Target, S-adenosylmethionine decarboxylase from a Paracoccaceae bacterium: MHSHILLKATLDASNPLLTNTVFGSSFLIEWIRMNGMNIIGKPVMHKFETQKDCVNKPGGISGIALLCESHVSIHTYPEIQTIYADMFSCKILDKEKNLSFIKRYEPKSMDFDLIFRN

Starting nanobody, numbered sequentially rather than by an antibody scheme: QVQLQESGGGLVQAGGSLRLSCAVSGITASKLYTYWYRQAPGKQRELVAIILRKGATAYADSAKGRFTISRDNTKNTVYLQMDNLKPEDTAVYYCNARYGSSQYWGQGTQVTVSS

Folding the sequences together gives this model.
Amino acid sequence: MHSHILLKATLDASNPLLTNTVFGSSFLIEWIRMNGMNIIGKPVMHKFETQKDCVNKPGGISGIALLCESHVSIHTYPEIQTIYADMFSCKILDKEKNLSFIKRYEPKSMDFDLIFRN
Amino acid sequence: QVQLQESGGGLVQAGGSLRLSCAVSGITASKLYTYWYRQAPGKQRELVAIILRKGATAYADSAKGRFTISRDNTKNTVYLQMDNLKPEDTAVYYCNARYGSSQYWGQGTQVTVSS
């Protein structure tokens, strides 16, 4: 059985998770660790520059981390103060534990779904 | 008026420790996203550490495991504890804070690590 967390959240415009790859990388690493999992290598992070990269997220970041049979990702959109993140895990994830973790990053609003995949 | 005042820099031997302070006035420090940056001569300013309003932290790779950012709300002060210092940590360290769309900088404090 696999778990899938789907997250959409809005943040304060100055929240570093929207634009800072160091903070984004730390977020992914800590999210993996709090679920008792181990990352393979380091997160792959990209900062989007205005007018050079993908058109819909100037100043935002994207990141992904690999685990053995799992992944975690984030995509941010500073102009609408929004993040999309997911965790696909070979473990059964705890909803309340993961909600508590996300709340430490100070969302203004949050859509959080935990889906079990057989 | 929001002001940031850094202190605690100085000369220290490699392997030593320093604690930098960023005294915040004009606003409660826990309302800020607070950063430590550093800049060595001839180099670009680089991020060292971040603390969110609710206390979540992040560290640059160069600082992880050796530096700790924290906040004391009773003293309205953000700290950077720097342990196991190396000559490459020599730089001017800057406190930076963000509140809404506003950004504030301190004047910087020099840290020099001798071999």

The target site comprised helical residues P16, V22, F23, S26, R104 and Y105, and loop residues D12, S14, N15, N20, K42 and E106. The nanobody initially engaged it mainly through CDR1 and CDR2, with framework contacts from L47 and D61. All structures and outcomes below were computed rather than measured, and real binding may differ.

## Round 1: I50→Y and G100→S

In the model, the I50→Y, G100→S variant looked like a much worse binder than the starting design. In CDR2, I50 had packed against target P16 and F23, while G100 in CDR3 only grazed target S14. The variant could not be placed confidently. Tyrosine may have been too bulky, but the two effects were not separated.

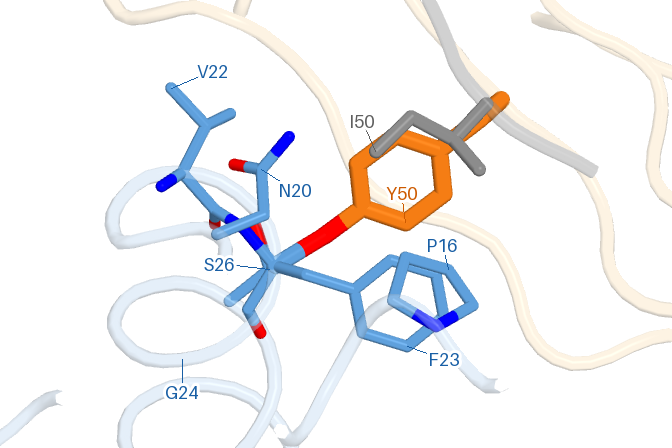
I50→Y near target P16, V22 and F23, with the old side chain gray, the new one orange and target residues blue. Here and below, any dashes link polar atoms that lie close in one sampled model; only those that persist from model to model count as bonds in the text.

## Round 2: R53→E

R53→E was flagged for a large predicted affinity loss. R53 in CDR2 had formed a salt bridge with target E106. Glutamate kept the backbone hydrogen bond to E106 and packed against it, but placed like charges together, probably turning attraction into repulsion.

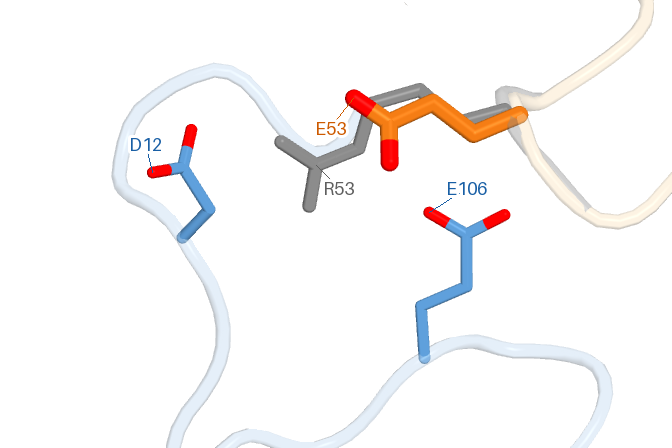
R53→E with target D12 and E106.

## Round 3: I50→R

According to the prediction, the I50→R variant bound far worse than the current lead, still the starting design. No reliable pose emerged. A long, charged side chain presumably suited the nonpolar surface of target P16 and F23 much less than isoleucine did.

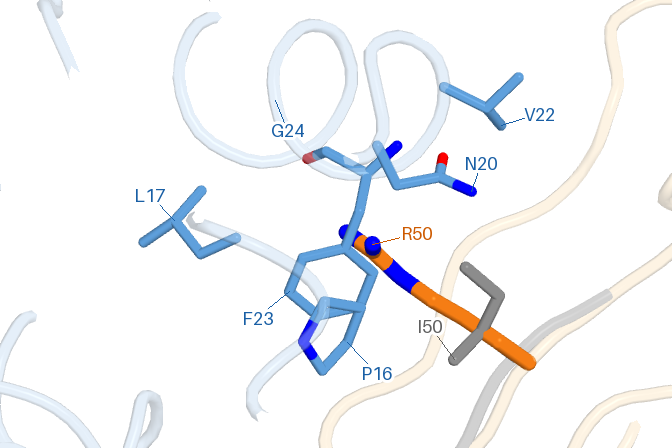
I50→R laid onto the earlier design's pose, near target P16, V22 and F23.

## Round 4: I50→V

The I50→V variant looked like a worse binder than the current lead in the model. Valine, one carbon smaller, still packed against target F23 but lost P16. Hydrophobic character alone therefore seemed insufficient, and isoleucine's reach probably mattered too.

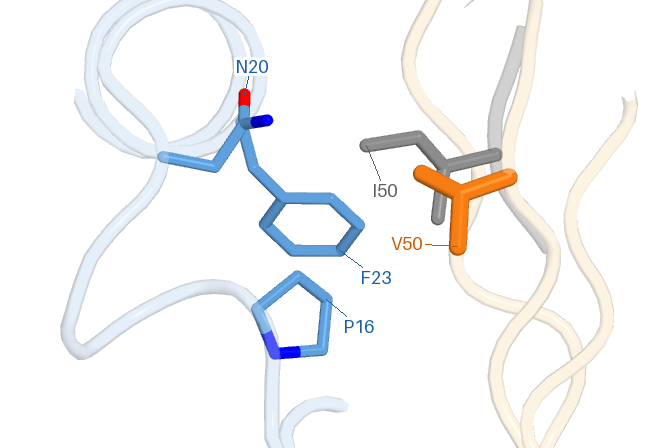
I50→V with target P16, N20 and F23.

## Round 5: K54→Q and S101→G

K54→Q with S101→G gave a predicted affinity gain, and the pair was carried forward as the current lead. In CDR2, Q54 retained lysine's packing and backbone hydrogen bond with target E106. In CDR3, S101 had made no stable contact, whereas G101 brushed target S14. These small differences did not clearly explain the gain, and neither substitution could be credited alone.

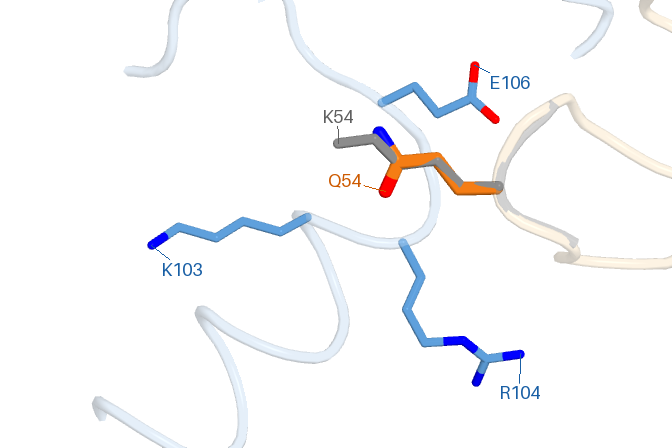
K54→Q with target K103, R104 and E106.

## Round 6: Y35→D and Q54→A

The Y35→D, Q54→A variant was predicted to bind far worse than the current lead. Y35 in CDR1 had lightly touched target S14 and P16, and aspartate lost that contact. A54 preserved the packing and backbone hydrogen bond with target E106. Replacing an aromatic ring with a charge at the interface edge may have been costly, although an effect of alanine was not excluded.

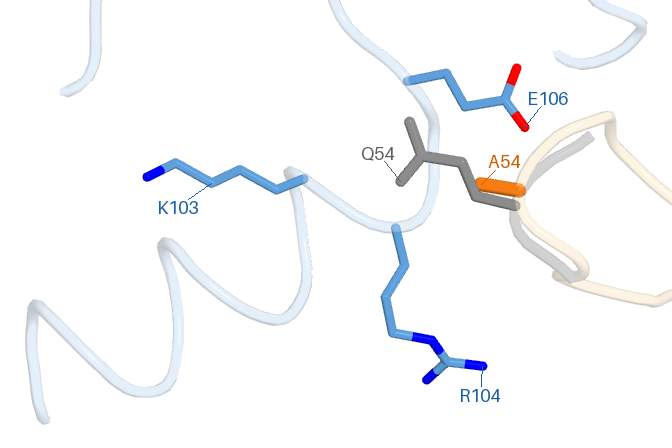
Q54→A with target K103, R104 and E106.

## Round 7: T57→W

As modelled, the T57→W variant looked like a weaker binder than the current lead. This CDR2 position kept its backbone hydrogen bond to target S26, and tryptophan added packing against target E30. The contacts did not account for the decline, but showed that an added contact need not help.

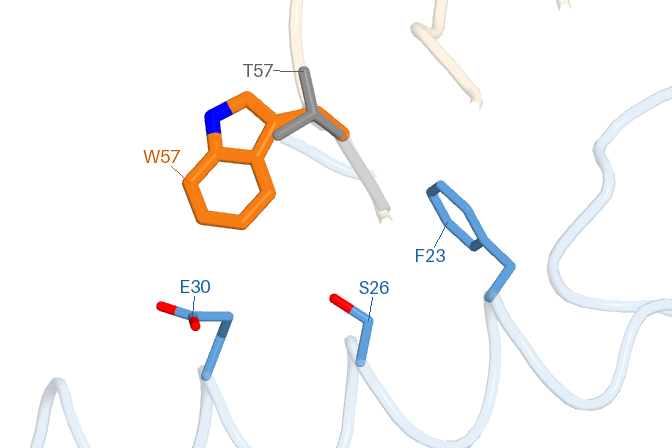
T57→W with target F23, S26 and E30.

## Round 8: K31→S and A56→D

K31→S with A56→D was flagged for a large predicted affinity loss. Position 31 in CDR1 made no stable contact in either form. In CDR2, A56 had packed against target Y105, whereas D56 packed against target R104 and formed a salt bridge with it. Binder G101 gained a backbone hydrogen bond to target S14, and binder L52 lost its packing with target E106. The new polar interactions perhaps failed to offset the lost packing, though K31→S may also have contributed.

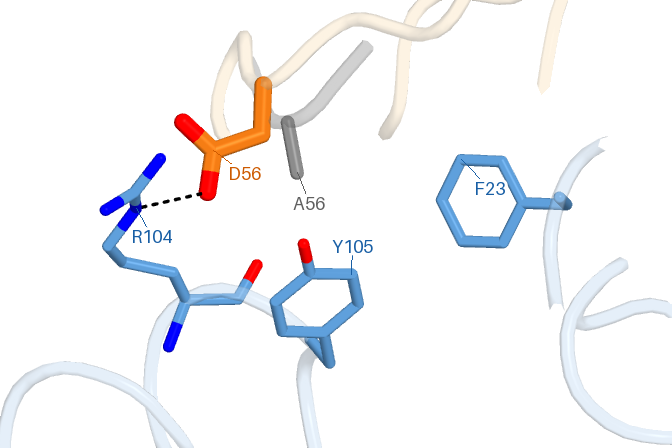
A56→D with target F23, R104 and Y105.

## Round 9: Y33→H

According to the prediction, the Y33→H variant bound much less well than the current lead. Y33 in CDR1 had lain against target D12, S14, N15 and P16 and hydrogen-bonded to target E106. With histidine, the pose became uncertain. Its smaller ring probably could not both cover that surface and reach E106.

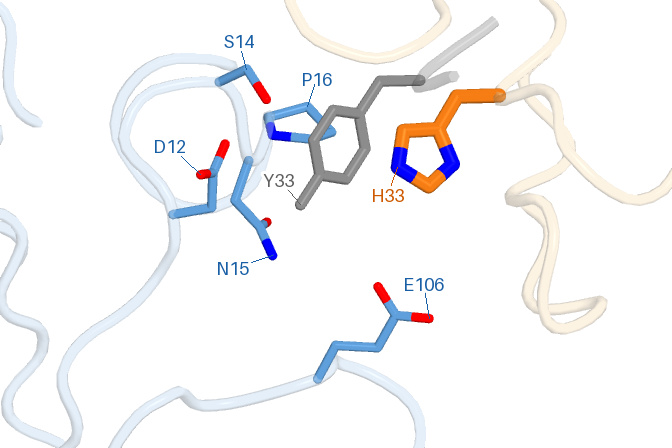
Y33→H with target D12, S14, N15, P16 and E106.

## Round 10: I50→R

Retested on the current lead, I50→R again looked like a far worse binder in the model. Isoleucine's packing against target P16 and F23 again gave way to an unreliable pose, consistent with a poor fit for arginine in either background.

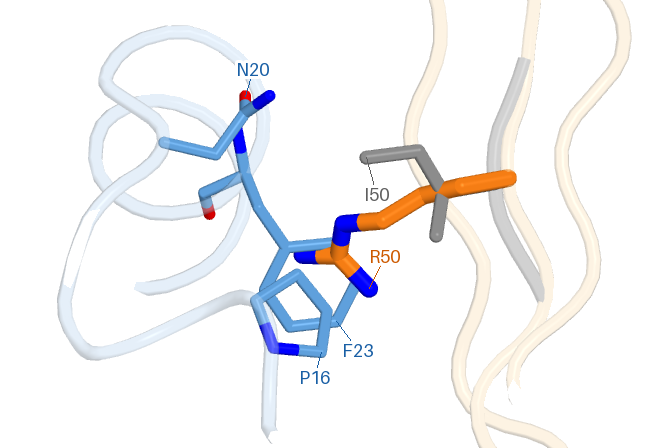
I50→R laid onto the earlier design's pose, near target P16, N20 and F23.

## Round 11: Y33→D

Y33→D produced a large predicted affinity loss, with no dependable pose. Aspartate lacked the ring that had covered target D12, S14, N15 and P16. It would also have brought negative charge toward acidic target D12 and E106, a likely further penalty.

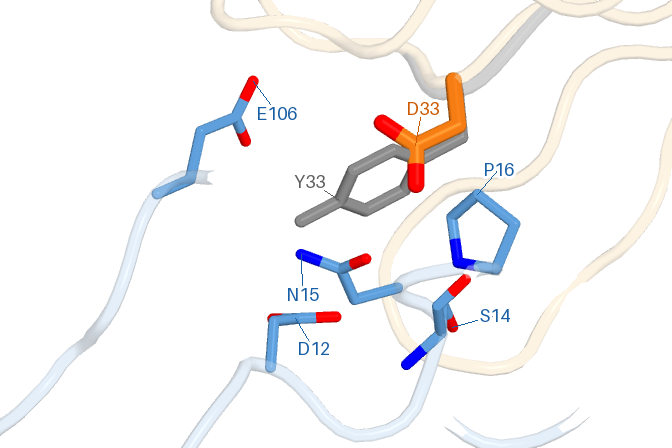
Y33→D laid onto the earlier design's pose, with target D12, S14, N15, P16 and E106.

## Round 12: R53→Q

The R53→Q variant was predicted to bind worse than the current lead, in which R53 formed salt bridges with target D12 and E106. Glutamine kept only the backbone hydrogen bond to E106. The loss was milder than with glutamate, suggesting that this acidic patch preferred positive charge to neutral, and neutral to negative.

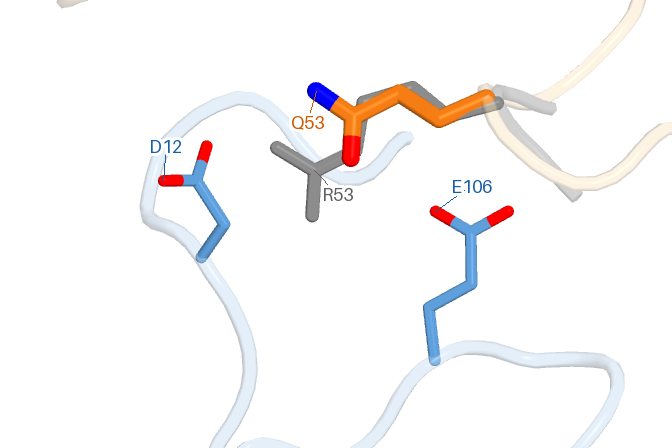
R53→Q with target D12 and E106.

## Round 13: Q54→D and A56→D

In the model, the Q54→D, A56→D variant looked like a much poorer binder than the current lead. Q54 had engaged target E106 and A56 had packed against target Y105, but the variant could not be positioned with confidence. Added negative charge near E106 was a plausible cause, although neither aspartate was tested alone.

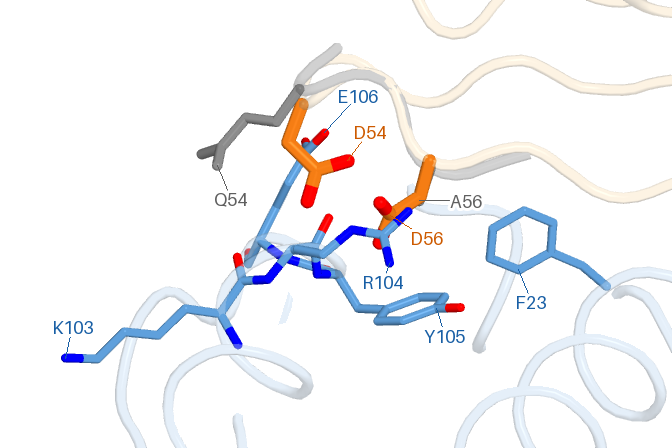
Q54→D and A56→D laid onto the earlier design's pose, near target F23, R104, Y105 and E106.

## Round 14: A56→V

A56→V was flagged for a predicted affinity gain and became part of the current lead. Valine kept alanine's packing against target Y105 and extended it to target R104. Unlike aspartate, it reached R104 without giving up Y105, which suggested that this position rewarded modest nonpolar bulk.

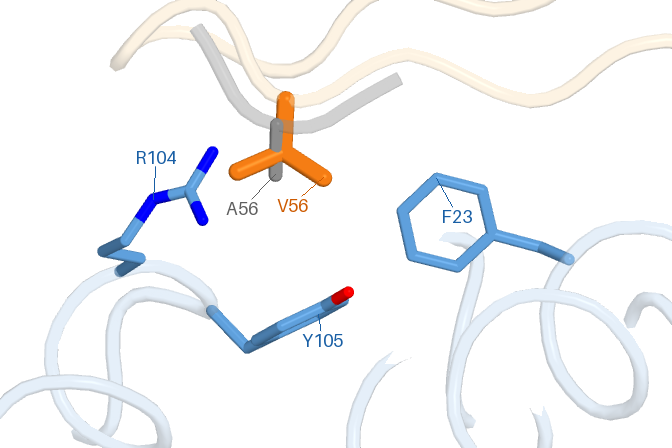
A56→V with target F23, R104 and Y105.

## Round 15: Y33→V and G100→R

According to the prediction, the Y33→V, G100→R variant bound worse than the current lead. Of tyrosine's contacts, V33 kept only packing against target P16, and the hydrogen bond to target E106 disappeared. Binder Y35 also lost its packing with P16. R100, like glycine, only skimmed target S14. Removing Y33 was the likelier cause, though it was not isolated here.

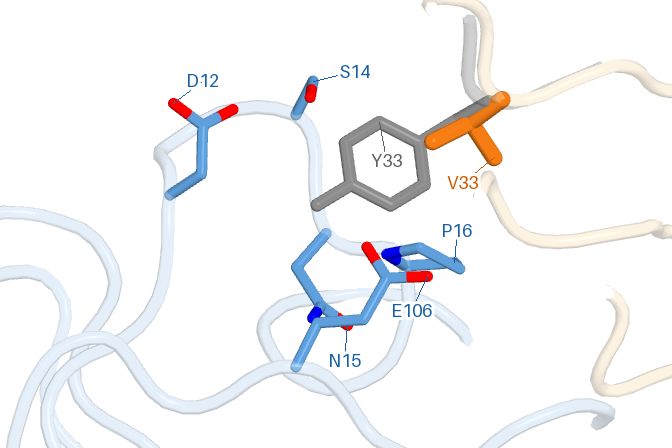
Y33→V with target D12, S14, N15, P16 and E106.

## Round 16: L52→S

As modelled, the L52→S variant looked like a better binder than the current lead and replaced it. L52 in CDR2 had packed against target P16, F23, Y105 and E106, whereas serine only grazed F23.

Elsewhere, binder R53 gained packing and Q54 a hydrogen bond with target E106, and binder A58 gained packing with target V22. Binder Y33 lost its packing and R53 its salt bridge with target D12, while binder Y35 lost its packing with P16. The smaller side chain may have let CDR2 settle more favorably against the target.

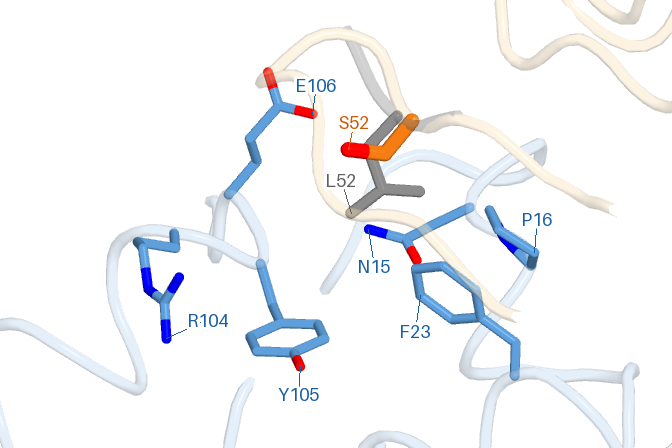
L52→S near target P16, F23, Y105 and E106.

## Round 17: G101→Y

G101→Y left predicted affinity essentially unchanged and was not retained. Glycine's backbone hydrogen bond to target S14 gave way to packing against target A13 and a hydrogen bond to target Q81. The old and new interactions were apparently of similar value.

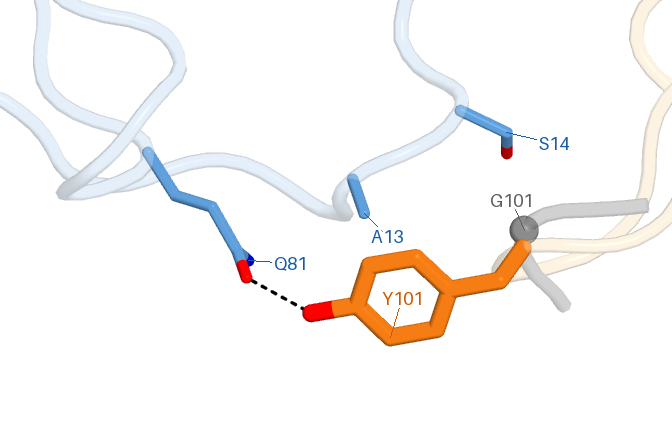
G101→Y with target A13, S14 and Q81.

## Round 18: G100→L

The G100→L variant was predicted to bind about as well as the current lead, which was kept. Like glycine, leucine made only glancing contact with target S14, so its added bulk seemed to find little to pack against.

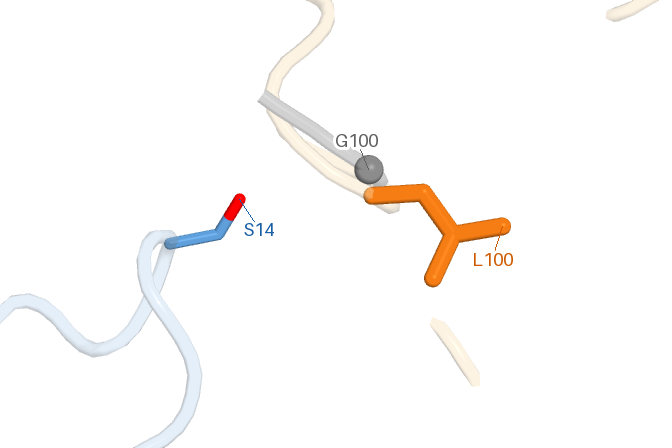
G100→L with target S14.

## Final design and target preferences

The best design carried L52→S, K54→Q, A56→V and S101→G. It was predicted to bind far better than the starting nanobody, with a confidently modelled interface.

Final sequence: QVQLQESGGGLVQAGGSLRLSCAVSGITASKLYTYWYRQAPGKQRELVAIISRQGVTAYADSAKGRFTISRDNTKNTVYLQMDNLKPEDTAVYYCNARYGGSQYWGQGTQVTVSS

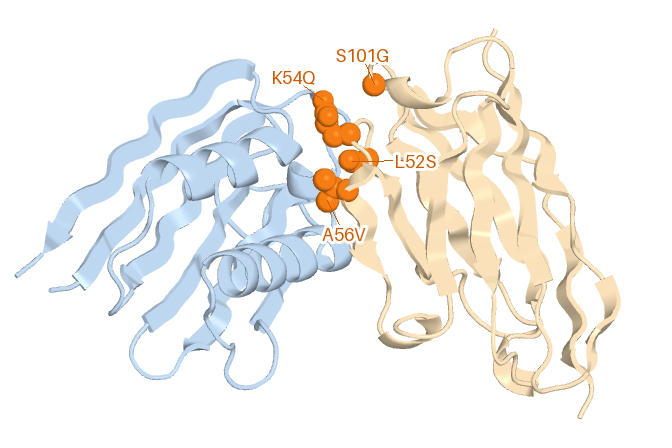
The final complex, with the target pale blue, the binder pale orange and side chains that differ from the start as orange spheres.

The predictions favored compact nonpolar side chains against the target's helical surface. In the final model, binder I50 packed against target N20 and F23, and binder V56 against target F23, R104 and Y105. Binder A58 met target V22 and F23, while L47 also covered V22. Isoleucine outperformed valine and arginine at position 50, and valine outperformed alanine at 56.

Around target E106, the predictions favored positive charge and hydrogen bonding. Binder R53 supplied a salt bridge and Q54 a hydrogen bond. Binder Y33 hydrogen-bonded to E106 while covering target S14, N15 and P16, and every variant lacking it fared worse. Position 52 did better with a small serine than with leucine. The salt bridge from binder D61 to target K42 persisted but was never tested, and CDR3 positions 100 and 101 accepted larger residues without benefit.

The predictions argued against replacing Y33 or I50, removing the charge of R53, or placing tryptophan at position 57. Every variant that added an acidic residue to CDR1 or CDR2 was predicted to bind far worse, although only those at positions 33 and 53 were tested alone.